# Side-chain swaps in a minibinder against a cysteine dioxygenase family protein

The target was a cysteine dioxygenase type I superfamily protein from Cyanophyceae.

Target sequence: MDTLDLDFLFHQLLCYRDKTKDNMSLGSWLQCQMKGRSFPSLHHLPFRPNTYTRNCIAKEALEDCNSCDQRFEALILCWDKQVKTRIHGHPAFSFYHVVSGVFEIDTFSCTSQSKLQLEDTQTFLPADTTWFSGQAGRYDNWIHSVRCLEAGLTFHIYSEDAQKGIVL

Starting minibinder: MRIEELAWIDSRGRRIEAKIIMEKLPGGRWKVKVIVLIIDPEGISQVTITYFFKAKSAEEVFRRTLELIRRRQ

Here is the predicted structure of the unmutated complex.
């Protein structure tokens, strides 16, 4: 059985990003690299009832330049069942992979009158992936909420701190 | 591969032990694994994170990593 080396995967992602000019391909590339491989044991990460934990496991640390460039990060979230996020936006690139558990994602659009309209609801099972490649400098990409139906772990890649996403 | 180990008492009186494992990768990038143990009367917790950044020397990597650890306190 071939087990993912998450540090190596993250390094290869940075290399791929640096070589390609097409950020629209990051999600499919990640999915391809992860195909047929299992996650290492993550049971050491903290679990808290009635919430989720955010555990950053890898992060791009930029040089001393003062430019507001993207800092890619990788996280594992540990979820209790029935936990639901607020409806929120995201930075330019977001990638999710279900390690364990069952999750439901409601995706929204925002009308010209600032009203949210539910566009899609999709259930994700272990090994499922989903991603969105949006616009740099915006934090209203991929407006959605996530609900955990069965407790588990999700793996996340973001092009910068996802907490900058607008909350609606 | 270079390994550095540090220990100190933080402002809250907790014992902090850090292990920093530095590895140079192709293309001038460094992989820096930081393992921090936080030891207090309530128990021991561990935080592990890997940083990736470009640097020209191990000394630069170590200095920058110490700064990153300090910011997380």
């Amino acid at each position: 059985m071939d087990t993912l080396d998450l540090d190596f995967l993250f390094h290869q992602l940075l290399c791929y990003r640096d070589k390609t000019k097409d950020n629209m391909s990051l999600g499919s590339w990640l999915q391809c690299q992860m195909k047929g491989r299992s996650f290492p044991s993550l049971h050491h990460l903290p679990f808290r009832p009635n919430t989720y934990t955010r555990n950053c496991i890898a992060k791009e640390a930029l040089e001393d330049c003062n430019s507001c460039d993207q800092r890619f990060e990788a996280l594992i979230l540990c979820w209790d069942k029935q936990v639901k996020t607020r409806i929120h936006g995201h930075p330019a690139f977001s990638f999710y992979h279900v390690v364990s558990g069952v999750f439901e994602i409601d995706t929204f659009s925002c009308t010209s009158q600032s009203k949210l309209q539910l566009e899609d609801t999709q259930t994700f099972l272990p090994a499922d992936t989903t991603w969105f490649s949006g616009q740099a400098g915006r934090y209203d990409n991929w407006i959605h909420s996530v609900r955990c139906l069965e407790a588990g772990l999700t793996f996340h890649i973001y092009s910068e701190d996802a907490q900058k996403g607008i909350v609606l | 591969m270079r390994i550095e180990e540090l220990a100190w008492i933080d402002s809250r009186g907790r014992r902090i032990e850090a292990k920093i494992i530095m590895e140079k990768l192709p293309g001038g990038r460094w992989k820096v694994k930081v393992i921090v143990l936080i030891i207090d009367p309530e128990g021991i917790s561990q935080v592990t994170i890997t940083y990736f950044f470009k640097a020209k020397s191990a000394e630069e990597v170590f200095r920058r990593t110490l700064e990153l650890i300090r910011r997380r306190q």

The structures and binding outcomes described here all came from computational prediction, and none was measured.

## The binder strands and the target helix

The first mutant, R15E+F52Y, had much lower predicted affinity than the starting design. Binder R15, on strand 2, had made no lasting contact with the target. F52, on strand 4, had nestled against D7, F10, H11 and L14 of a target helix, while its backbone hydrogen-bonded to that of target K59 and A61. The mutant could not be placed reliably on the target. F52Y was the likelier cause, though the swaps were not separated, and the starting sequence remained the working design.

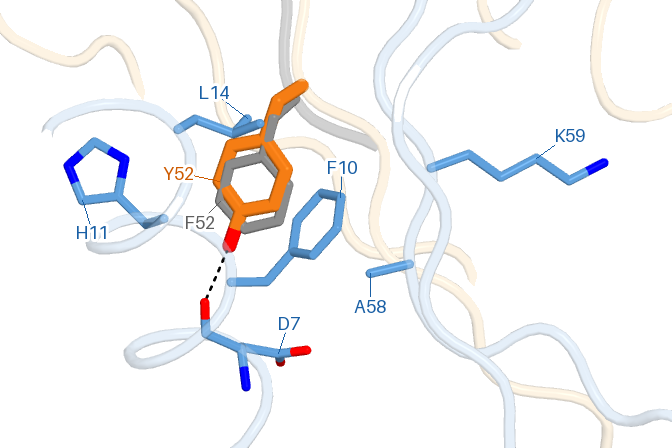
F52Y beside target D7, F10, H11 and L14, with the old side chain in gray, the new one in orange and target residues in blue. Dashes in these pictures mark polar contacts in a single prediction; the text follows the consensus of the predictions, so the two can differ.

With R29V+F52S, the modelled interface deteriorated sharply. Binder R29, on strand 3, had leaned on target L14 and formed a salt bridge with D18, although it also lay near the like-charged R17. Valine cannot form that bridge, and serine offers little to replace a phenyl ring. Either loss could explain why no convincing complex emerged.

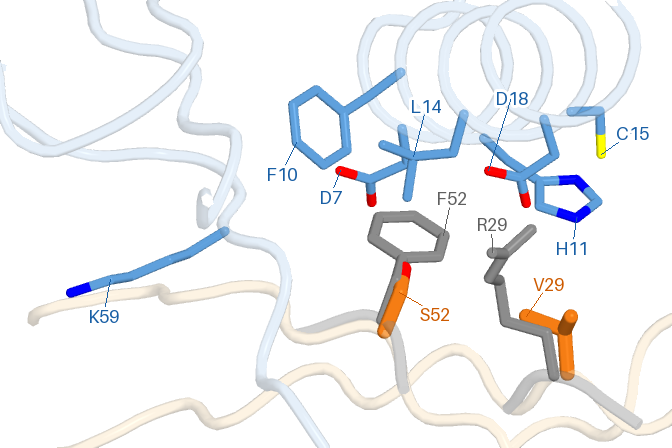
R29V+F52S laid onto the earlier design's pose, near target F10, H11, L14 and D18.

T50R+Y51E was predicted to be severely damaging. On binder strand 4, T50 had touched and hydrogen-bonded to target D7 while pairing its backbone with I57 and K59, and Y51 had rested against target K59. The new charges looked complementary to D7 and K59, yet the binding mode became uncertain. Threonine and tyrosine both favor β-strands, so replacing them may have disturbed the pairing between binder and target strands.

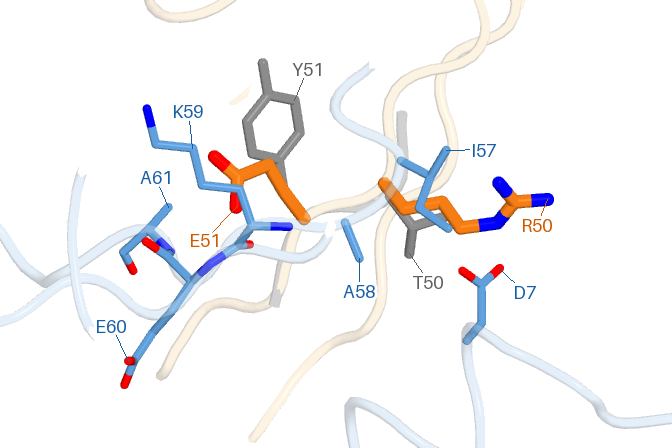
T50R+Y51E laid onto the earlier design's pose, near target D7, I57, A58 and K59.

Predicted affinity was also far lower for Y51W+F52K, which had no dependable bound arrangement. Tryptophan kept an aromatic side chain at the position next to target K59, but lysine put a charge where the binder's ring had met target F10 and L14. Burying a charge is costly, which made F52K the stronger suspect.

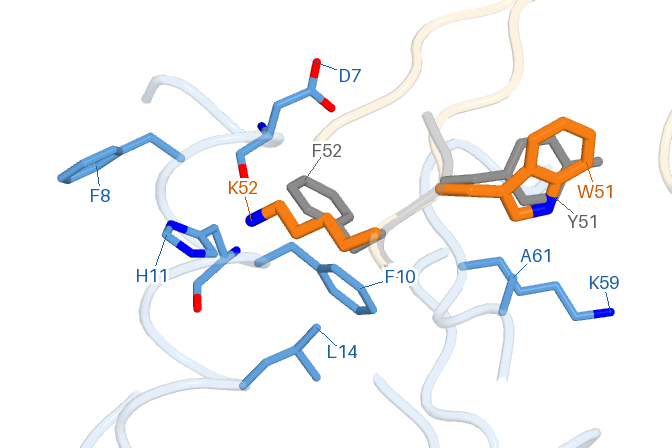
Y51W+F52K laid onto the earlier design's pose, near target F10, H11, L14 and K59.

F52Y+R63H made the modelled interface much worse and left the binder's placement unresolved. R63, in binder helix 1, had shown no consistent target contact. Tyrosine at 52 had now fared badly alongside different swaps outside the interface, suggesting that the site by target F10, H11 and L14 did not readily accept an added hydroxyl.

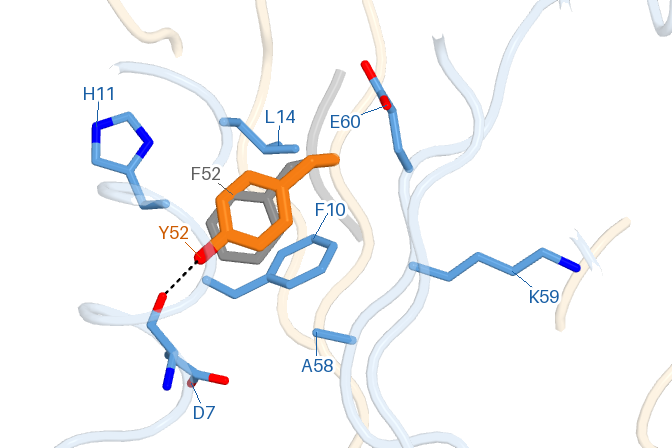
F52Y among target D7, F10, H11, L14 and K59.

The single swap F52N lowered predicted affinity drastically, and no trustworthy complex was obtained. Here the effect belonged to binder position 52 alone. Asparagine has the same backbone groups for pairing with target K59 and A61, so the ring's contact with the target helix was probably needed to support that pairing.

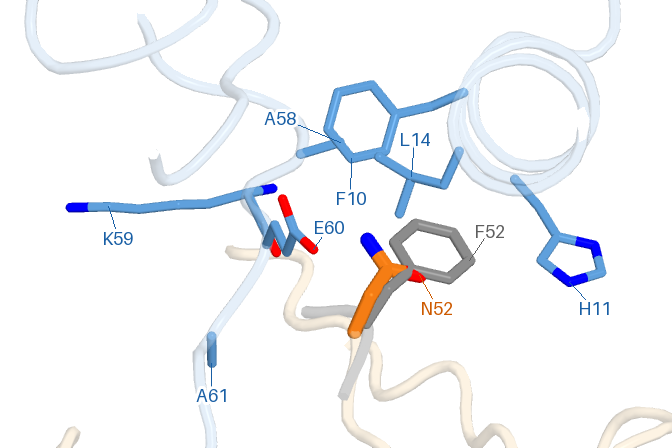
F52N laid onto the earlier design's pose, near target F10, H11, L14, K59 and A61.

F52W, also on its own, was predicted to be highly damaging. Although tryptophan is aromatic and largely hydrophobic, it gave no well-defined docking. The space between the target's helix and strand therefore seemed to select for shape too, with a compact phenyl ring fitting better than a broad indole.

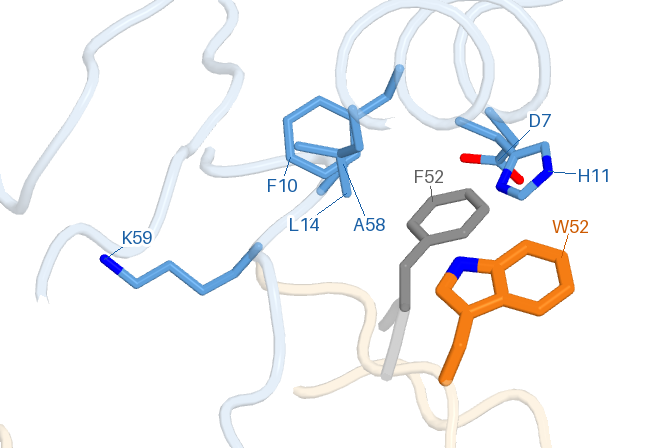
F52W among target D7, F10, H11, L14 and A58.

## The target loop and the edges of the interface

T48L+R64K was predicted to be tolerated, with essentially no change in the quality of the interface. At position 48 on binder strand 4, threonine and leucine alike only grazed target C56 and I57. In binder helix 1, R64 had hydrogen-bonded to the backbone of target L62 and lain against E63, whereas lysine formed a salt bridge with E63. This looked like an even trade of polar contacts, and neither swap was kept.

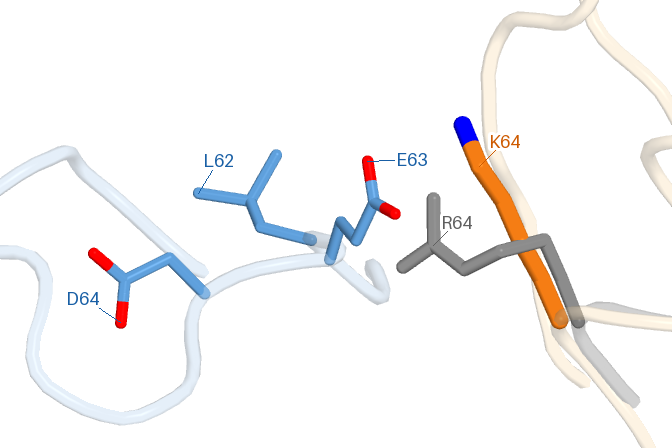
R64K beside target L62, E63 and D64.

The modelled interface deteriorated badly with L25F. The leucine, on binder strand 2, had sat against target H11, and with phenylalanine the binder no longer had a clear position on the target. A larger, more rigid side chain may have crowded that spot or disturbed the binder's own fold.

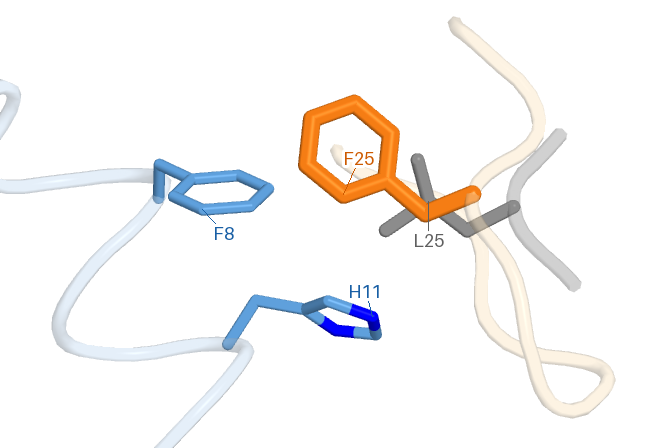
L25F beside target F8 and H11.

For P26E+Y51I, predicted affinity was higher. Position 26, on binder strand 2, made no persistent target contact as either residue. Isoleucine at 51 kept the tyrosine's contact with target K59, and binder I49 now reached K59 too. A β-branched residue may have steadied the pairing strand, but removing the proline could also have helped the binder's sheet, so neither swap could claim the gain alone. Both entered the working design.

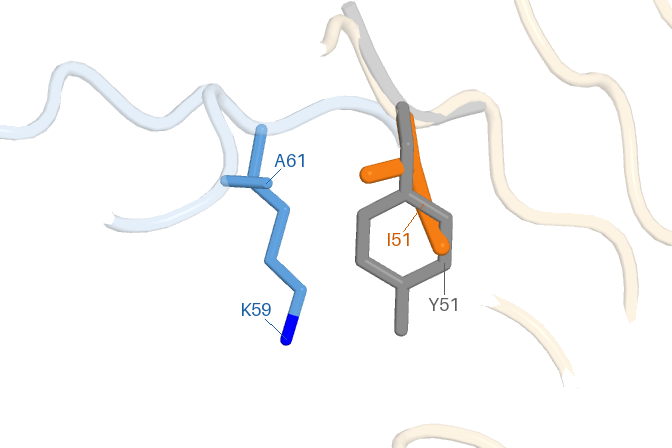
Y51I beside target K59 and A61.

## Along the paired strands

F52Q+K54R was predicted to be very damaging relative to the updated working design. There, binder F52 had contacted target F10, H11 and L14, and the binder's loop residue K54 had touched target E63. The mutant yielded no credible binding mode. Arginine preserved the charge at 54, so the polar glutamine at 52 was the more plausible cause, in line with F52N.

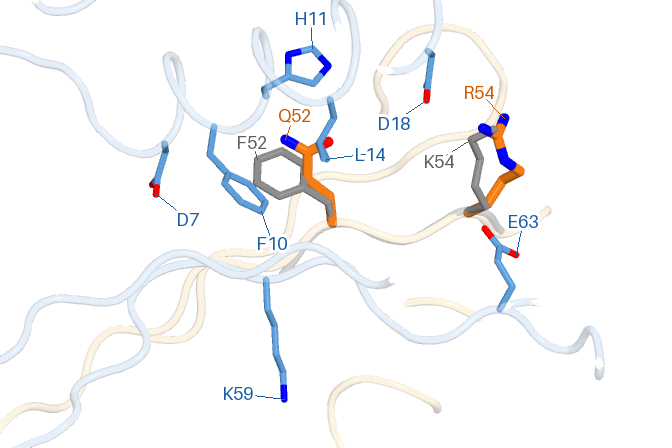
F52Q+K54R laid onto the earlier design's pose, near target F10, H11, L14, D18 and E63.

K33L+F52Y gave far lower predicted affinity. On binder strand 3, K33 had just brushed target D7, and leucine made no stable contact. Y52 retained the contacts with target F10, H11 and L14 and the backbone pairing with K59 and A61, and even added a hydrogen bond to the backbone of D7. These contacts did not explain the drop. Burying the hydroxyl may have cost more than the bond returned, though K33L could have contributed.

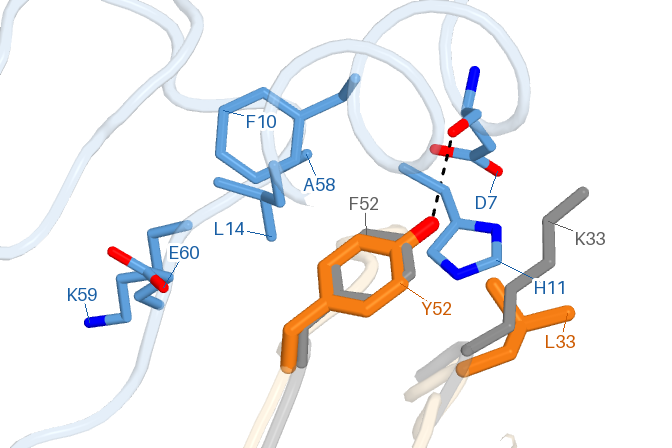
K33L+F52Y with target D7, F10, H11, L14 and K59.

With F53Y, the modelled interface improved. This residue on binder strand 4 lay against target A61 both before and after the swap, while binder K54 lost its contact with target E63. No new interaction accounted for the gain. The hydroxyl may simply have suited a more exposed site than that of the neighboring F52. Y53 was carried forward in the working design.

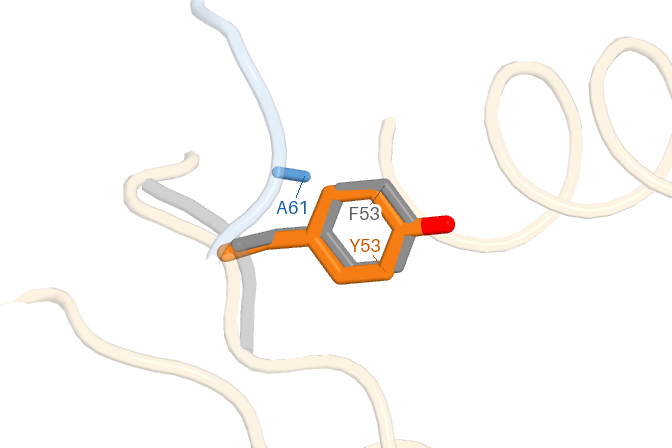
F53Y beside target A61.

T50M+I51L caused a steep deterioration of the modelled interface, leaving the docking in doubt. Binder T50 had hydrogen-bonded to target D7 and fitted against D7 and A58, while binder I51 had contacted target K59 and A61. Both swaps removed β-branching from the pairing strand, and methionine also gave up the hydroxyl, either of which might have mattered.

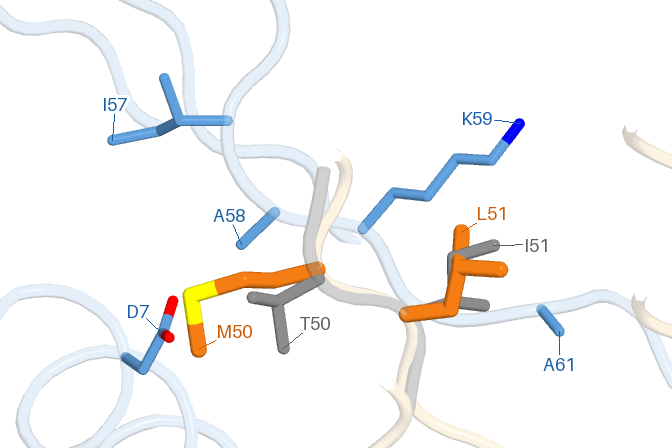
T50M+I51L laid onto the earlier design's pose, near target D7, A58, K59 and A61.

Predicted affinity fell a long way with T50F+R64A, and the complex could not be modelled with any certainty. Phenylalanine put a bulky ring in place of the threonine's hydrogen bond to target D7. Alanine removed the binder side chain that had bonded to the backbone of target L62. The effects of these losses could not be told apart.

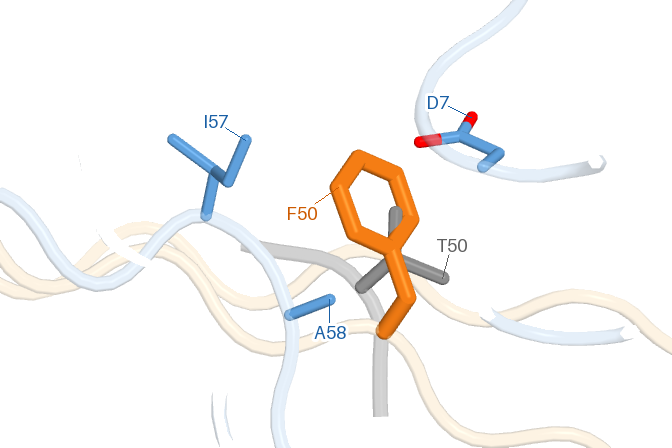
T50F beside target D7, I57 and A58.

T50D alone was predicted to be strongly damaging, again without a settled position for the binder. Aspartate would bring a negative charge close to target D7, but repulsion could not explain the mutants carrying arginine, methionine or phenylalanine here. A reading that fitted them all was that threonine combined small size, a hydroxyl for D7 and a strand preference that supported pairing with target I57 and K59.

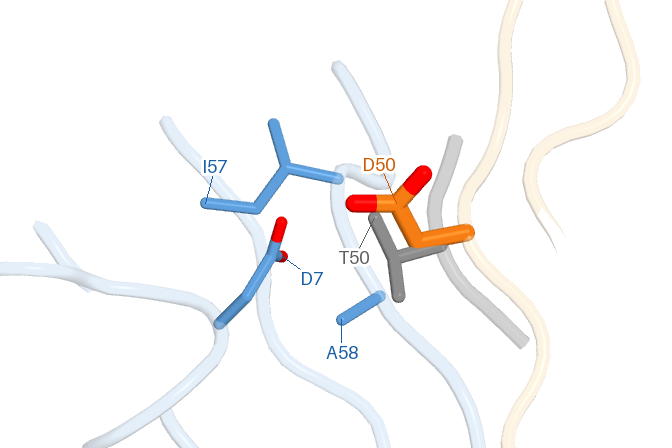
T50D beside target D7, I57 and A58.

## Strand 3 against the target helix

R29Y+K31Q was predicted to be advantageous. Binder R29 had touched target L14 and formed a salt bridge with D18, at the price of sitting near the positive R17. Tyrosine instead lay across target H11, L14 and C15 and hydrogen-bonded to both R17 and D18. Binder K31 had rested on target D7, which glutamine only skimmed. Elsewhere, the backbone of binder E26 gained a hydrogen bond to target H11, binder K54 gained a salt bridge with target D18, and binder I49 lost contact with target I57. Wider coverage of the helix and relief of charge repulsion were plausible reasons for the gain, although Y29 was never tested alone. Both swaps joined the working design.

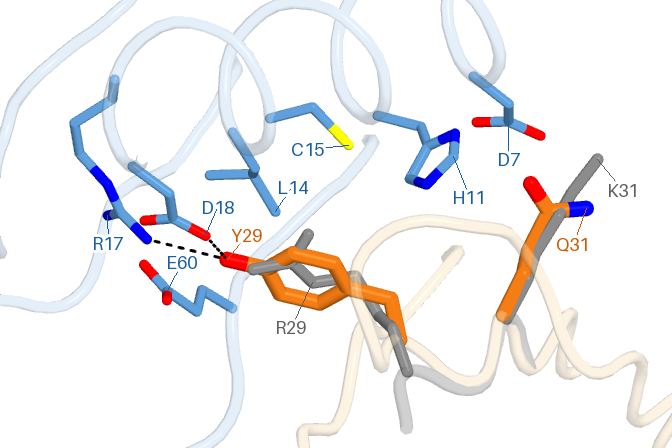
R29Y+K31Q with target D7, H11, L14, C15, R17 and D18.

## The whole interface

The best design overall carried P26E+R29Y+K31Q+Y51I+F53Y. Its interface was modelled with confidence, and its predicted affinity was far higher than that of the starting design.

Final sequence: MRIEELAWIDSRGRRIEAKIIMEKLEGGYWQVKVIVLIIDPEGISQVTITIFYKAKSAEEVFRRTLELIRRRQ

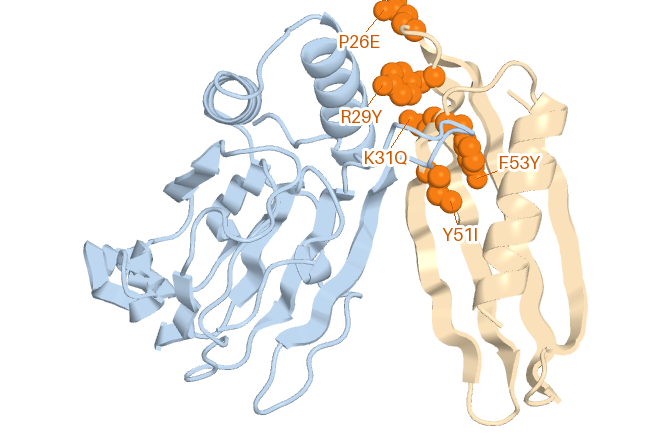
The whole final complex, with the target in pale blue, the binder in pale orange and the side chains that differ from the start as orange spheres.

Against this target, the predictions favored a binder strand that paired its backbone with target I57, K59 and A61, anchored by binder T50 and F52. Position 50 was best served by a small, β-branched side chain able to hydrogen-bond to target D7, and position 52 by a plain phenyl ring against target F10, H11 and L14. Their neighbors allowed more change, with isoleucine at 51 and tyrosine at 53 covering the stretch from target K59 to A61.

Along the target helix, the favored design had leucine at binder position 25 against target H11, a neutral aromatic at 29 that could bond to both target R17 and D18, and lysine at 54 facing D18. Near target E63, either arginine or lysine appeared acceptable at binder position 64.

The predictions argued against polar, charged or larger replacements for binder F52, including even tyrosine in every pairing tried. They also disfavored phenylalanine at binder position 25 and aspartate at 50, and probably any long or bulky substitute for that threonine.